The most distinctive residue of this site is an aspartate near the end of the target chain, approached by both of the binder's first two helices. The target is a DUF2087 domain-containing protein from Micrococcales.

Target sequence: MAEHLDQADWRPILAAMANPNARRLFAAIVLDESTGSIGLSPSKQRQATAMLVRAGLVREVEGRLVQQPEVFGRVLAAATEPRASGPERFLNERGEIDRYPYDATERHALLRLVADRALAVDEVVSEPELNERLAAFGPDAAALRRALVDEEILERTRSGSEYARTHDASE

The starting minibinder, 71 residues long: MTLIQELLAAMARRAPGASAIARKKFLAPVRERIARLRAEGLSEEEVRRRVPPEEYGRLFQRLMEEAERRQ

Modelled complex:
């Protein structure tokens, strides 16, 4: 059965780099040189440009081609085994937060994962105990604790002495 | 759905203004009782008869209403 993983697909990148015109055009863009200096006919330059854009290697900004080198990191990250589709991708192999996403949806999902690992749905824990558990995810347990409450994933008593999962069931 | 989840759901329905912390604090001794009943060899049907979620939900509701009146 065919796999559907397309937005980080390596095939367009290798196809572009296998084409001598696209490869040379990309090199000129990377070196901040005139794209006209590679001597392509207009038709060949349009074809090479389309290959580079389709691969995500460049994008057009105000009539100028600008490289997007972050595509290589995305493809390499996607080439790791198929766990790359969830909030787990923000954790290292030790379970610590390696990258904290700025996207609100991704950040909320990561924080829910942290809570799922730190507290059972039926637990009530003290702040010191919660901090100790959250320390497994990084050095700033207090910041994580605050984020979990701000996102309404955990609730705390008015005194701030006790914490529990806001929801009564997982998922 | 587990018995614990049924208990929490009953409490949430019966006292929707109560915090999740209040429900879970009420549940702690009930959870210990369930564990003892299972250790004594009771079937899940027998445990549910001894710890019926709707009756515990009503008890929780009364406790929350009593606590509110005392304020």
């Amino acid at each position: 059965m065919a796999e559907h993983l397309d937005q980080a697909d390596w095939r367009p990148i290798l196809a572009a780099m296998a084409n001598p015109n696209a490869r040379r055009l990309f090199a000129a863009i990377v070196l901040d040189e005139s794209t006209g200096s590679i001597g392509l006919s207009p038709s060949k330059q349009r074809q090479a440009t389309a290959m580079l854009v389709r691969a995500g290697l460049v994008r057009e900004v105000e009539g100028r081609l600008v490289q997007q080198p972050e595509v290589f990191g995305r493809v390499l990250a996607a080439a790791t085994e198929p766990r790359a589709s969830g909030p787990e991708r923000f954790l290292n192999e030790r379970g610590e937060i390696d990258r904290y996403p700025y996207d609100a949806t991704e950040r909320h999902a990561l924080l829910r994962l942290v809570a799922d690992r730190a507290l059972a749905v039926d637990e009530v824990v003290s702040e010191p105990e919660l901090n100790e558990r959250l320390a497994a995810f990084g050095p700033d347990a207090a910041a994580l604790r605050r984020a979990l409450v701000d996102e309404e994933i955990l609730e705390r008593t008015r005194s701030g002495s006790e914490y529990a999962r806001t929801h009564d069931a997982s998922e | 759905m587990t018995l614990i989840q049924e208990l929490l759901a009953a409490m949430a329905r019966r006292a929707p203004g109560a915090s999740a912390i209040a429900r879970k604090k009420f549940l702690a001794p009930v959870r210990e009782r369930i564990a003892r009943l299972r250790a004594e060899g009771l079937s899940e049907e027998e445990v549910r008869r001894r710890v019926p979620p709707e009756e515990y939900g009503r008890l929780f509701q009364r406790l929350m209403e009593e606590a509110e009146r005392r304020q």

That aspartate is D168, in a tail that ends with S170 and E171. Nearby lie strands bearing E155 and A164, and a loop running from V121 to V124. Residues numbered above 120 are the target's; lower numbers are the binder's. All structures and binding changes here come from prediction, not from the lab. Each variant is compared with the parent sequence, the best design up to that point.

## Variant 1: S19->T

The binder's S19, in a loop just before helix 2, only grazes the target's E155. S19->T leaves predicted binding about unchanged. Threonine makes the same glancing contact, so its extra methyl probably has little to press against. The parent sequence keeps serine.

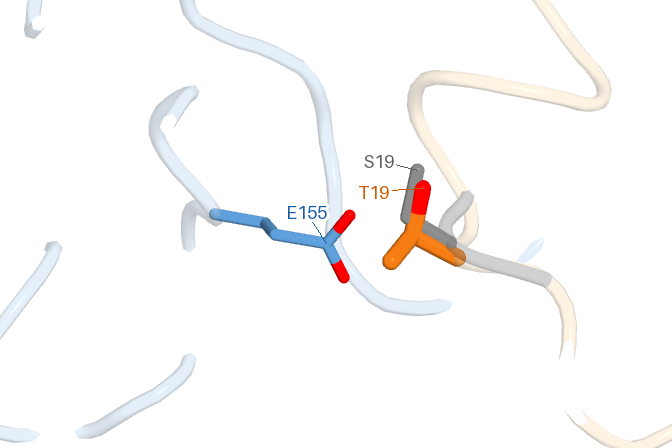
S19->T near the target's E155, with the old side chain gray, the new one orange and target residues blue. Each close-up shows one of several predicted models, with close polar atoms joined by dashes; the description keeps to bonds found in a majority of the models.

## Variant 2: K24->F

K24, on helix 2, hydrogen-bonds to the target's backbone at V121, R165 and H167, lies against V121 and D122, and forms a salt bridge with D168. With phenylalanine here, the binder is predicted to bind far more loosely. No reliable placement emerges, plausibly because the ring cannot replace lysine's charged, hydrogen-donating tip. K24 stays.

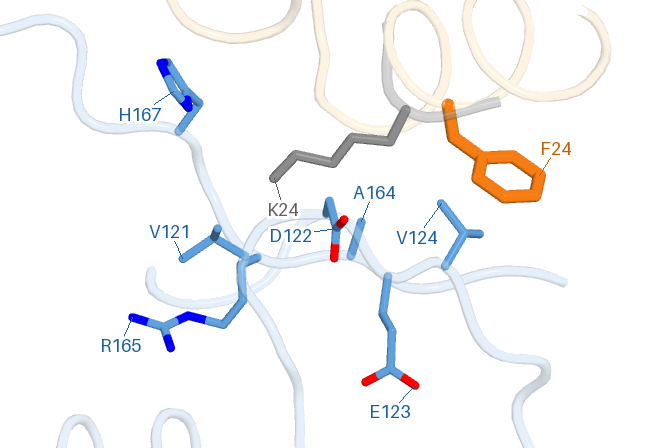
K24->F with the target's V121, D122, R165 and H167.

## Variant 3: A12->K

A12, on helix 1, just brushes the target's D168. The change to lysine makes the binder's modelled hold tighter. K12 forms a salt bridge with D168, apparently supplying the reach and positive charge that alanine lacks. This variant becomes the parent sequence.

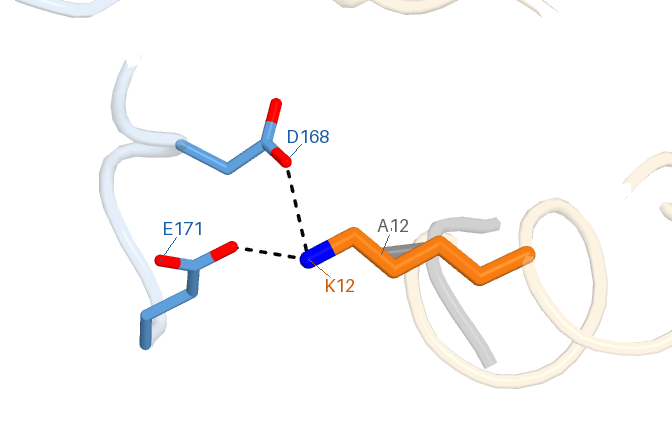
A12->K with the target's D168 and E171.

## Variant 4: R23->A

R23, on helix 2, also forms a salt bridge with the target's D168. With R23->A applied, binding is expected to be greatly reduced. The complex becomes uncertain, suggesting that the other positive side chains nearby cannot stand in for this arginine. R23 is retained.

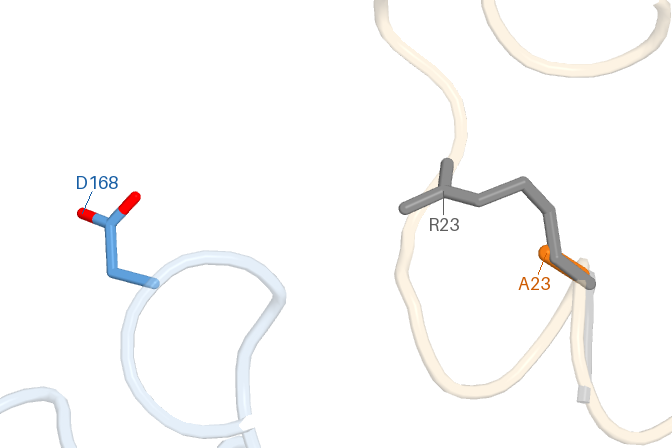
R23->A beside the target's D168.

## Variant 5: K24->E

In the current parent sequence, K24 still bonds to the target's backbone at V121, R165 and H167 and rests on D122. K24->E sharply weakens predicted binding. The binder finds no dependable position. Glutamate likely brings negative charge to backbone oxygens that need a hydrogen donor, with acidic residues close by. The swap is dropped.

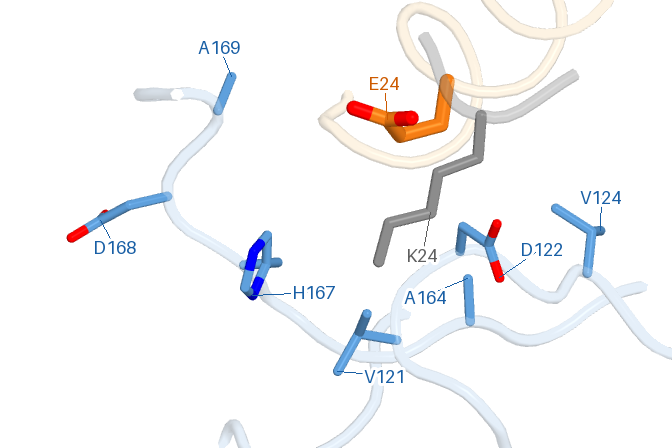
K24->E among the target's V121, D122, H167 and D168.

## Variant 6: L8->I

L8, on helix 1, rests against the target's D168. The isoleucine variant is predicted to bind more tightly. I8 rests on the same residue, so the contacts do not explain the gain; its earlier branch point may simply fit better. I8 joins K12 in the parent sequence.

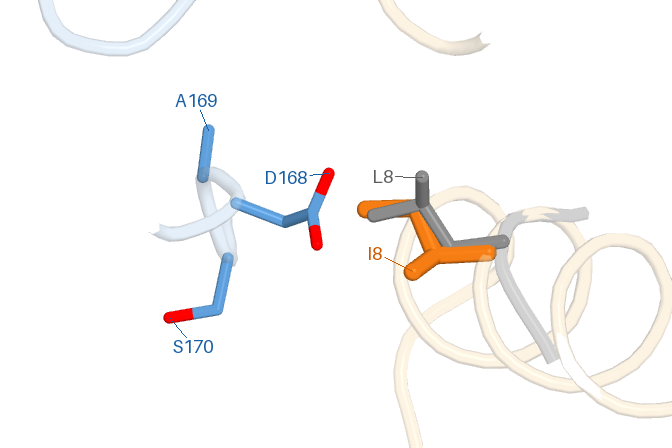
L8->I with the target's D168, A169 and S170.

## Variant 7: A20->Q

A20, on helix 2, makes a backbone hydrogen bond to the target's E155 and sits against T166. Changing it to glutamine leaves the computed hold far looser. No trustworthy arrangement is found in this sequence background, so there are no new contacts to explain why. A20 remains.

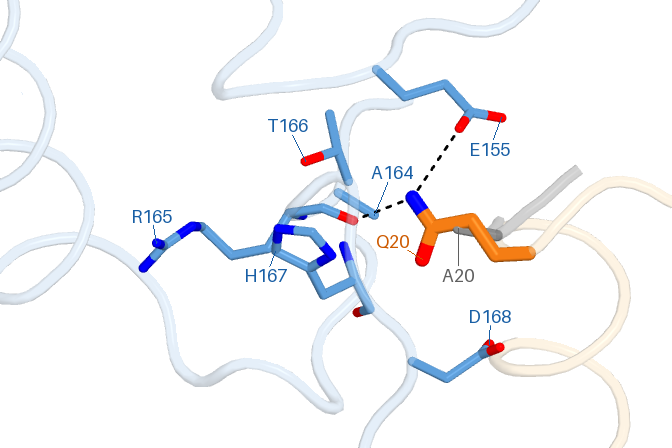
A20->Q with the target's E155, T166, H167 and D168.

## Variant 8: A20->G

This swap removes the methyl of A20, the residue that touches the target's T166 and bonds to E155. With A20->G applied, predicted binding is reduced. G20 only skims E155 and D168, although the binder's T2 gains a hydrogen bond to the backbone of S170. Glycine offers no side chain for packing and may loosen the helix. It is not adopted.

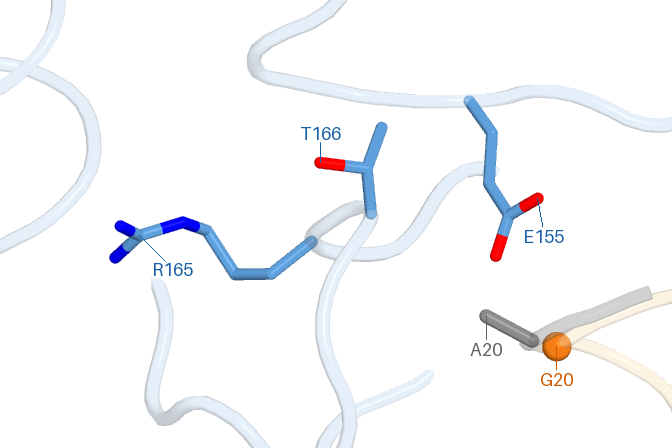
A20->G near the target's E155, R165 and T166.

## Variant 9: K24->W

Tryptophan replaces the lysine that bonds to the target's backbone at V121, R165 and H167 and leans on D122. K24->W greatly weakens modelled binding. The prediction settles on no clear complex. Taken with phenylalanine and glutamate, this suggests that the spot needs a slender side chain with a positive tip. K24 is kept.

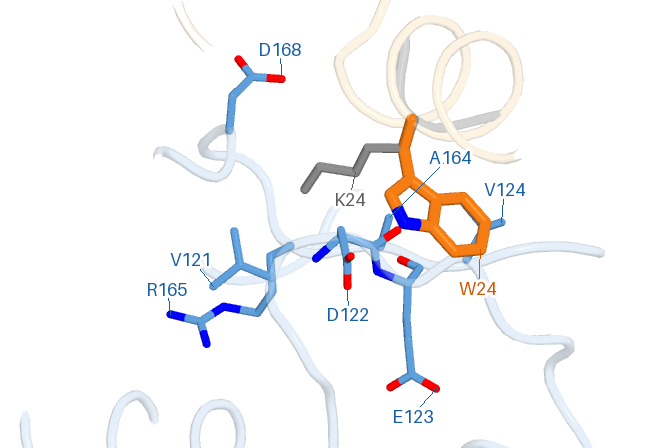
K24->W laid onto the earlier design's pose, with the target's V121, D122, R165 and D168.

## Variant 10: Q5->I

Q5, early in helix 1, lies against the target's S170. With isoleucine here, the binder is predicted to bind more tightly. I5 has the same partner, so the reason is unclear, though a less flexible, nonpolar side chain may give the tail a steadier surface. The parent sequence now carries Q5->I + L8->I + A12->K.

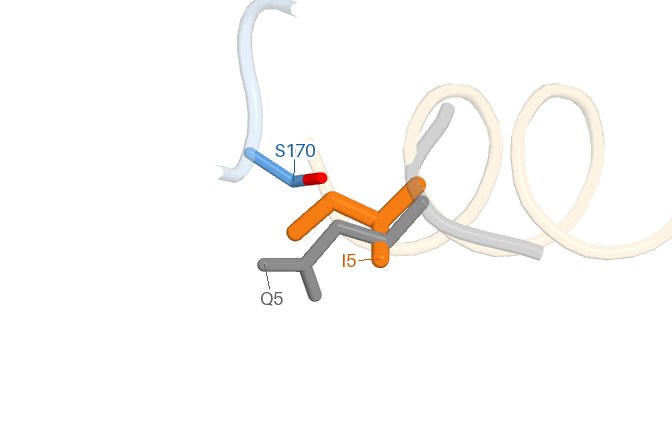
Q5->I beside the target's S170.

## Variant 11: A20->Q

Glutamine is tried again, now with I5 present, while A20 still bonds to the target's E155 and touches T166. The effect on the predicted hold is a tightening. Q20 keeps the backbone bond to E155, lies along E155, T166, H167 and D168, and hydrogen-bonds to D168 and the backbone of T166. The binder's K12 also gains a hydrogen bond to S170, and K24 settles against D168.

The amide seems well suited to this polar stretch. Only Q5->I separates this sequence from variant 7, so a swap's predicted effect can depend on its background, although the contacts do not show how. Q20 enters the parent sequence.

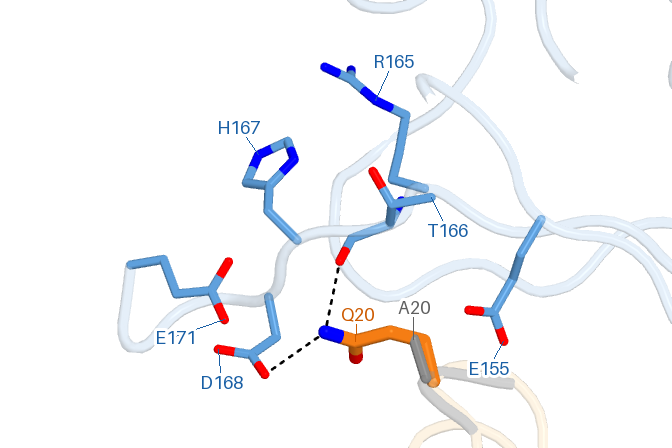
A20->Q with the target's E155, T166, H167, D168 and E171.

## Variant 12: I8->K

I8 presses against the target's D168 from helix 1. With I8->K applied, binding is expected to be much reduced. K8 does form a salt bridge with D168, but I5 leaves S170, and K12 loses its bonds to D168 and S170. The new lysine may compete with K12 and shift the tail, so a new salt bridge need not be a net gain. I8 stays.

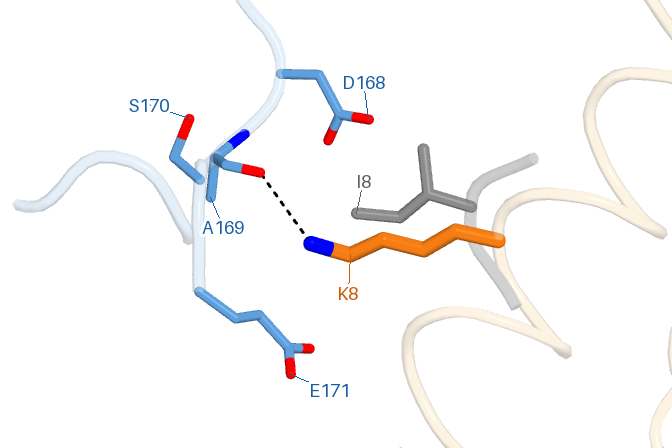
I8->K with the target's D168, A169, S170 and E171.

## Variant 13: K12->Y

K12 now forms salt bridges with the target's D168 and E171 and a hydrogen bond with S170. K12->Y strongly weakens predicted binding. Y12 lies on D168 and hydrogen-bonds to it, but the binder's R23 loses its salt bridge there and Q20 loses contact with H167. A neutral ring probably cannot replace the charge, and it may disturb its neighbours. The parent sequence is unchanged.

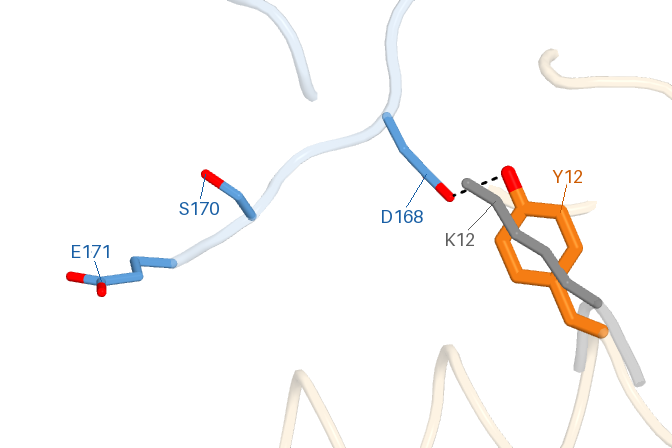
K12->Y with the target's D168, S170 and E171.

## Variant 14: K12->D

Aspartate reverses the charge of K12, the partner of the target's D168, S170 and E171. This variant is predicted to bind far more loosely. Its position on the target is unresolved, as might be expected when a carboxylate faces an acidic tail. K12 is retained.

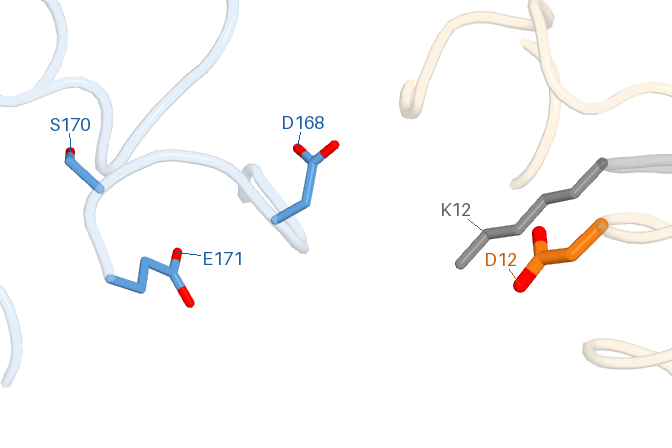
K12->D with the target's D168, S170 and E171.

## Variant 15: Q20->H

Q20 touches the target's E155, T166, H167 and D168, with hydrogen bonds to all but H167. The change to histidine makes the computed hold looser. H20 keeps the contacts with E155 and T166 but not those with H167 or D168. The binder's S19 gains a hydrogen bond to E155, while K12 loses its bond to S170. The rigid ring seems unable to follow the tail as glutamine does, and Q20 stays.

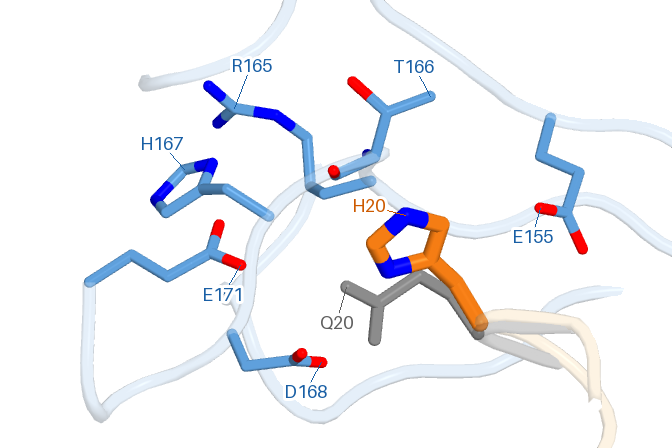
Q20->H with the target's E155, T166, H167 and D168.

## Variant 16: I21->A

I21, on helix 2, nestles against the target's V124, E155, R156, T157, Y163 and A164, and makes a backbone hydrogen bond to E155. With I21->A applied, predicted binding is greatly reduced. No convincing complex forms. Alanine is probably too small to cover this patch, where isoleucine supplies broad nonpolar contact. The swap is discarded.

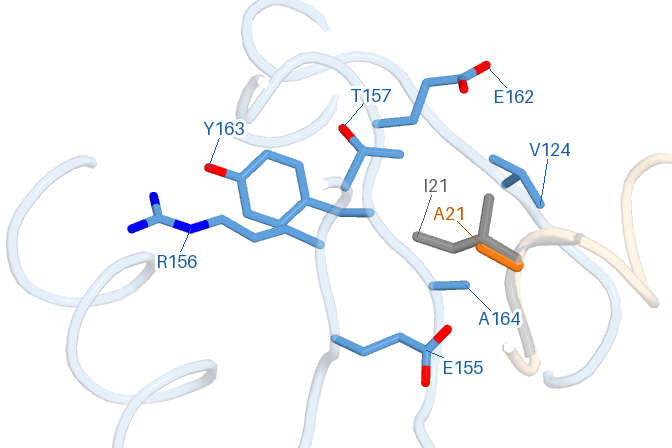
I21->A laid onto the earlier design's pose, with the target's V124, E155, T157, Y163 and A164.

## Variant 17: I21->P

Proline replaces the isoleucine that covers the target's strands and V124 and bonds through its backbone to E155. I21->P severely weakens modelled binding. The binder cannot be placed with any certainty. Proline has no backbone NH to donate and lacks isoleucine's reach, and either could account for the loss. I21 remains.

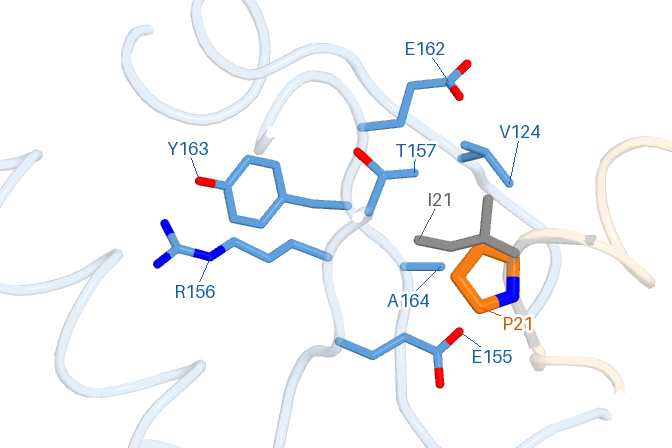
I21->P laid onto the earlier design's pose, with the target's V124, E155, T157, Y163 and A164.

## Variant 18: Q20->R

Q20 spans the target's E155 and the stretch from T166 to D168. With arginine here, the binder is predicted to bind far more loosely. R20 forms salt bridges with E155 and E171, keeps its contacts with T166 and H167, and K24 gains contact with V124. However, position 20 no longer engages D168, and I21 loses its backbone bond to E155. Fitting the longer side chain may displace the start of helix 2. Q20 is kept.

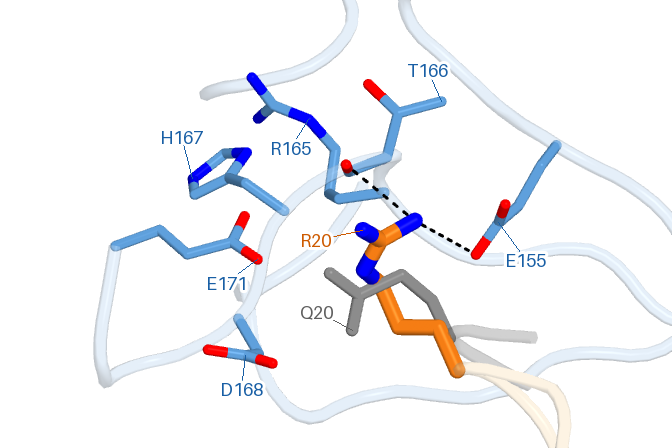
Q20->R with the target's E155, T166, H167, D168 and E171.

## What the target asks of a binder

The best design overall is variant 11, carrying Q5->I + L8->I + A12->K + A20->Q. It is predicted to bind far better than the start, with a confidently modelled interface.

Its sequence: MTLIIELIAAMKRRAPGASQIARKKFLAPVRERIARLRAEGLSEEEVRRRVPPEEYGRLFQRLMEEAERRQ

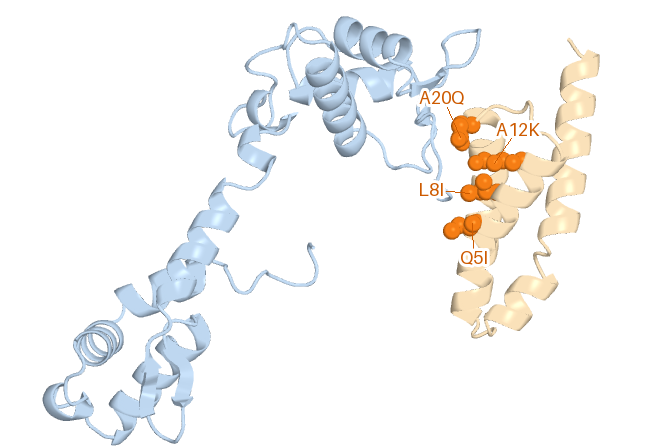
The whole final complex, with the target pale blue, the binder pale orange and the side chains that differ from the start as orange spheres.

The predictions favor well-placed positive charge against this acidic site: K12 for the target's D168 and E171, R23 for D168, and K24 for the backbone at V121, R165 and H167. The binder's K25 and R31 add salt bridges to E162 and D122, though neither is varied here.

They also favor isoleucine at binder position 21, covering the strands with its backbone bonded to E155, and at positions 5 and 8, against the tail. Glutamine at 20 links E155 to that tail, but is favored only with I5 present. Serine and threonine serve about equally at 19.

The predictions argue against aromatic or acidic residues at 12 and 24, alanine at 21 or 23, proline at 21, and glycine or histidine at 20. They also disfavor extra positive charge at 8 or 20, where new salt bridges come at the expense of existing contacts.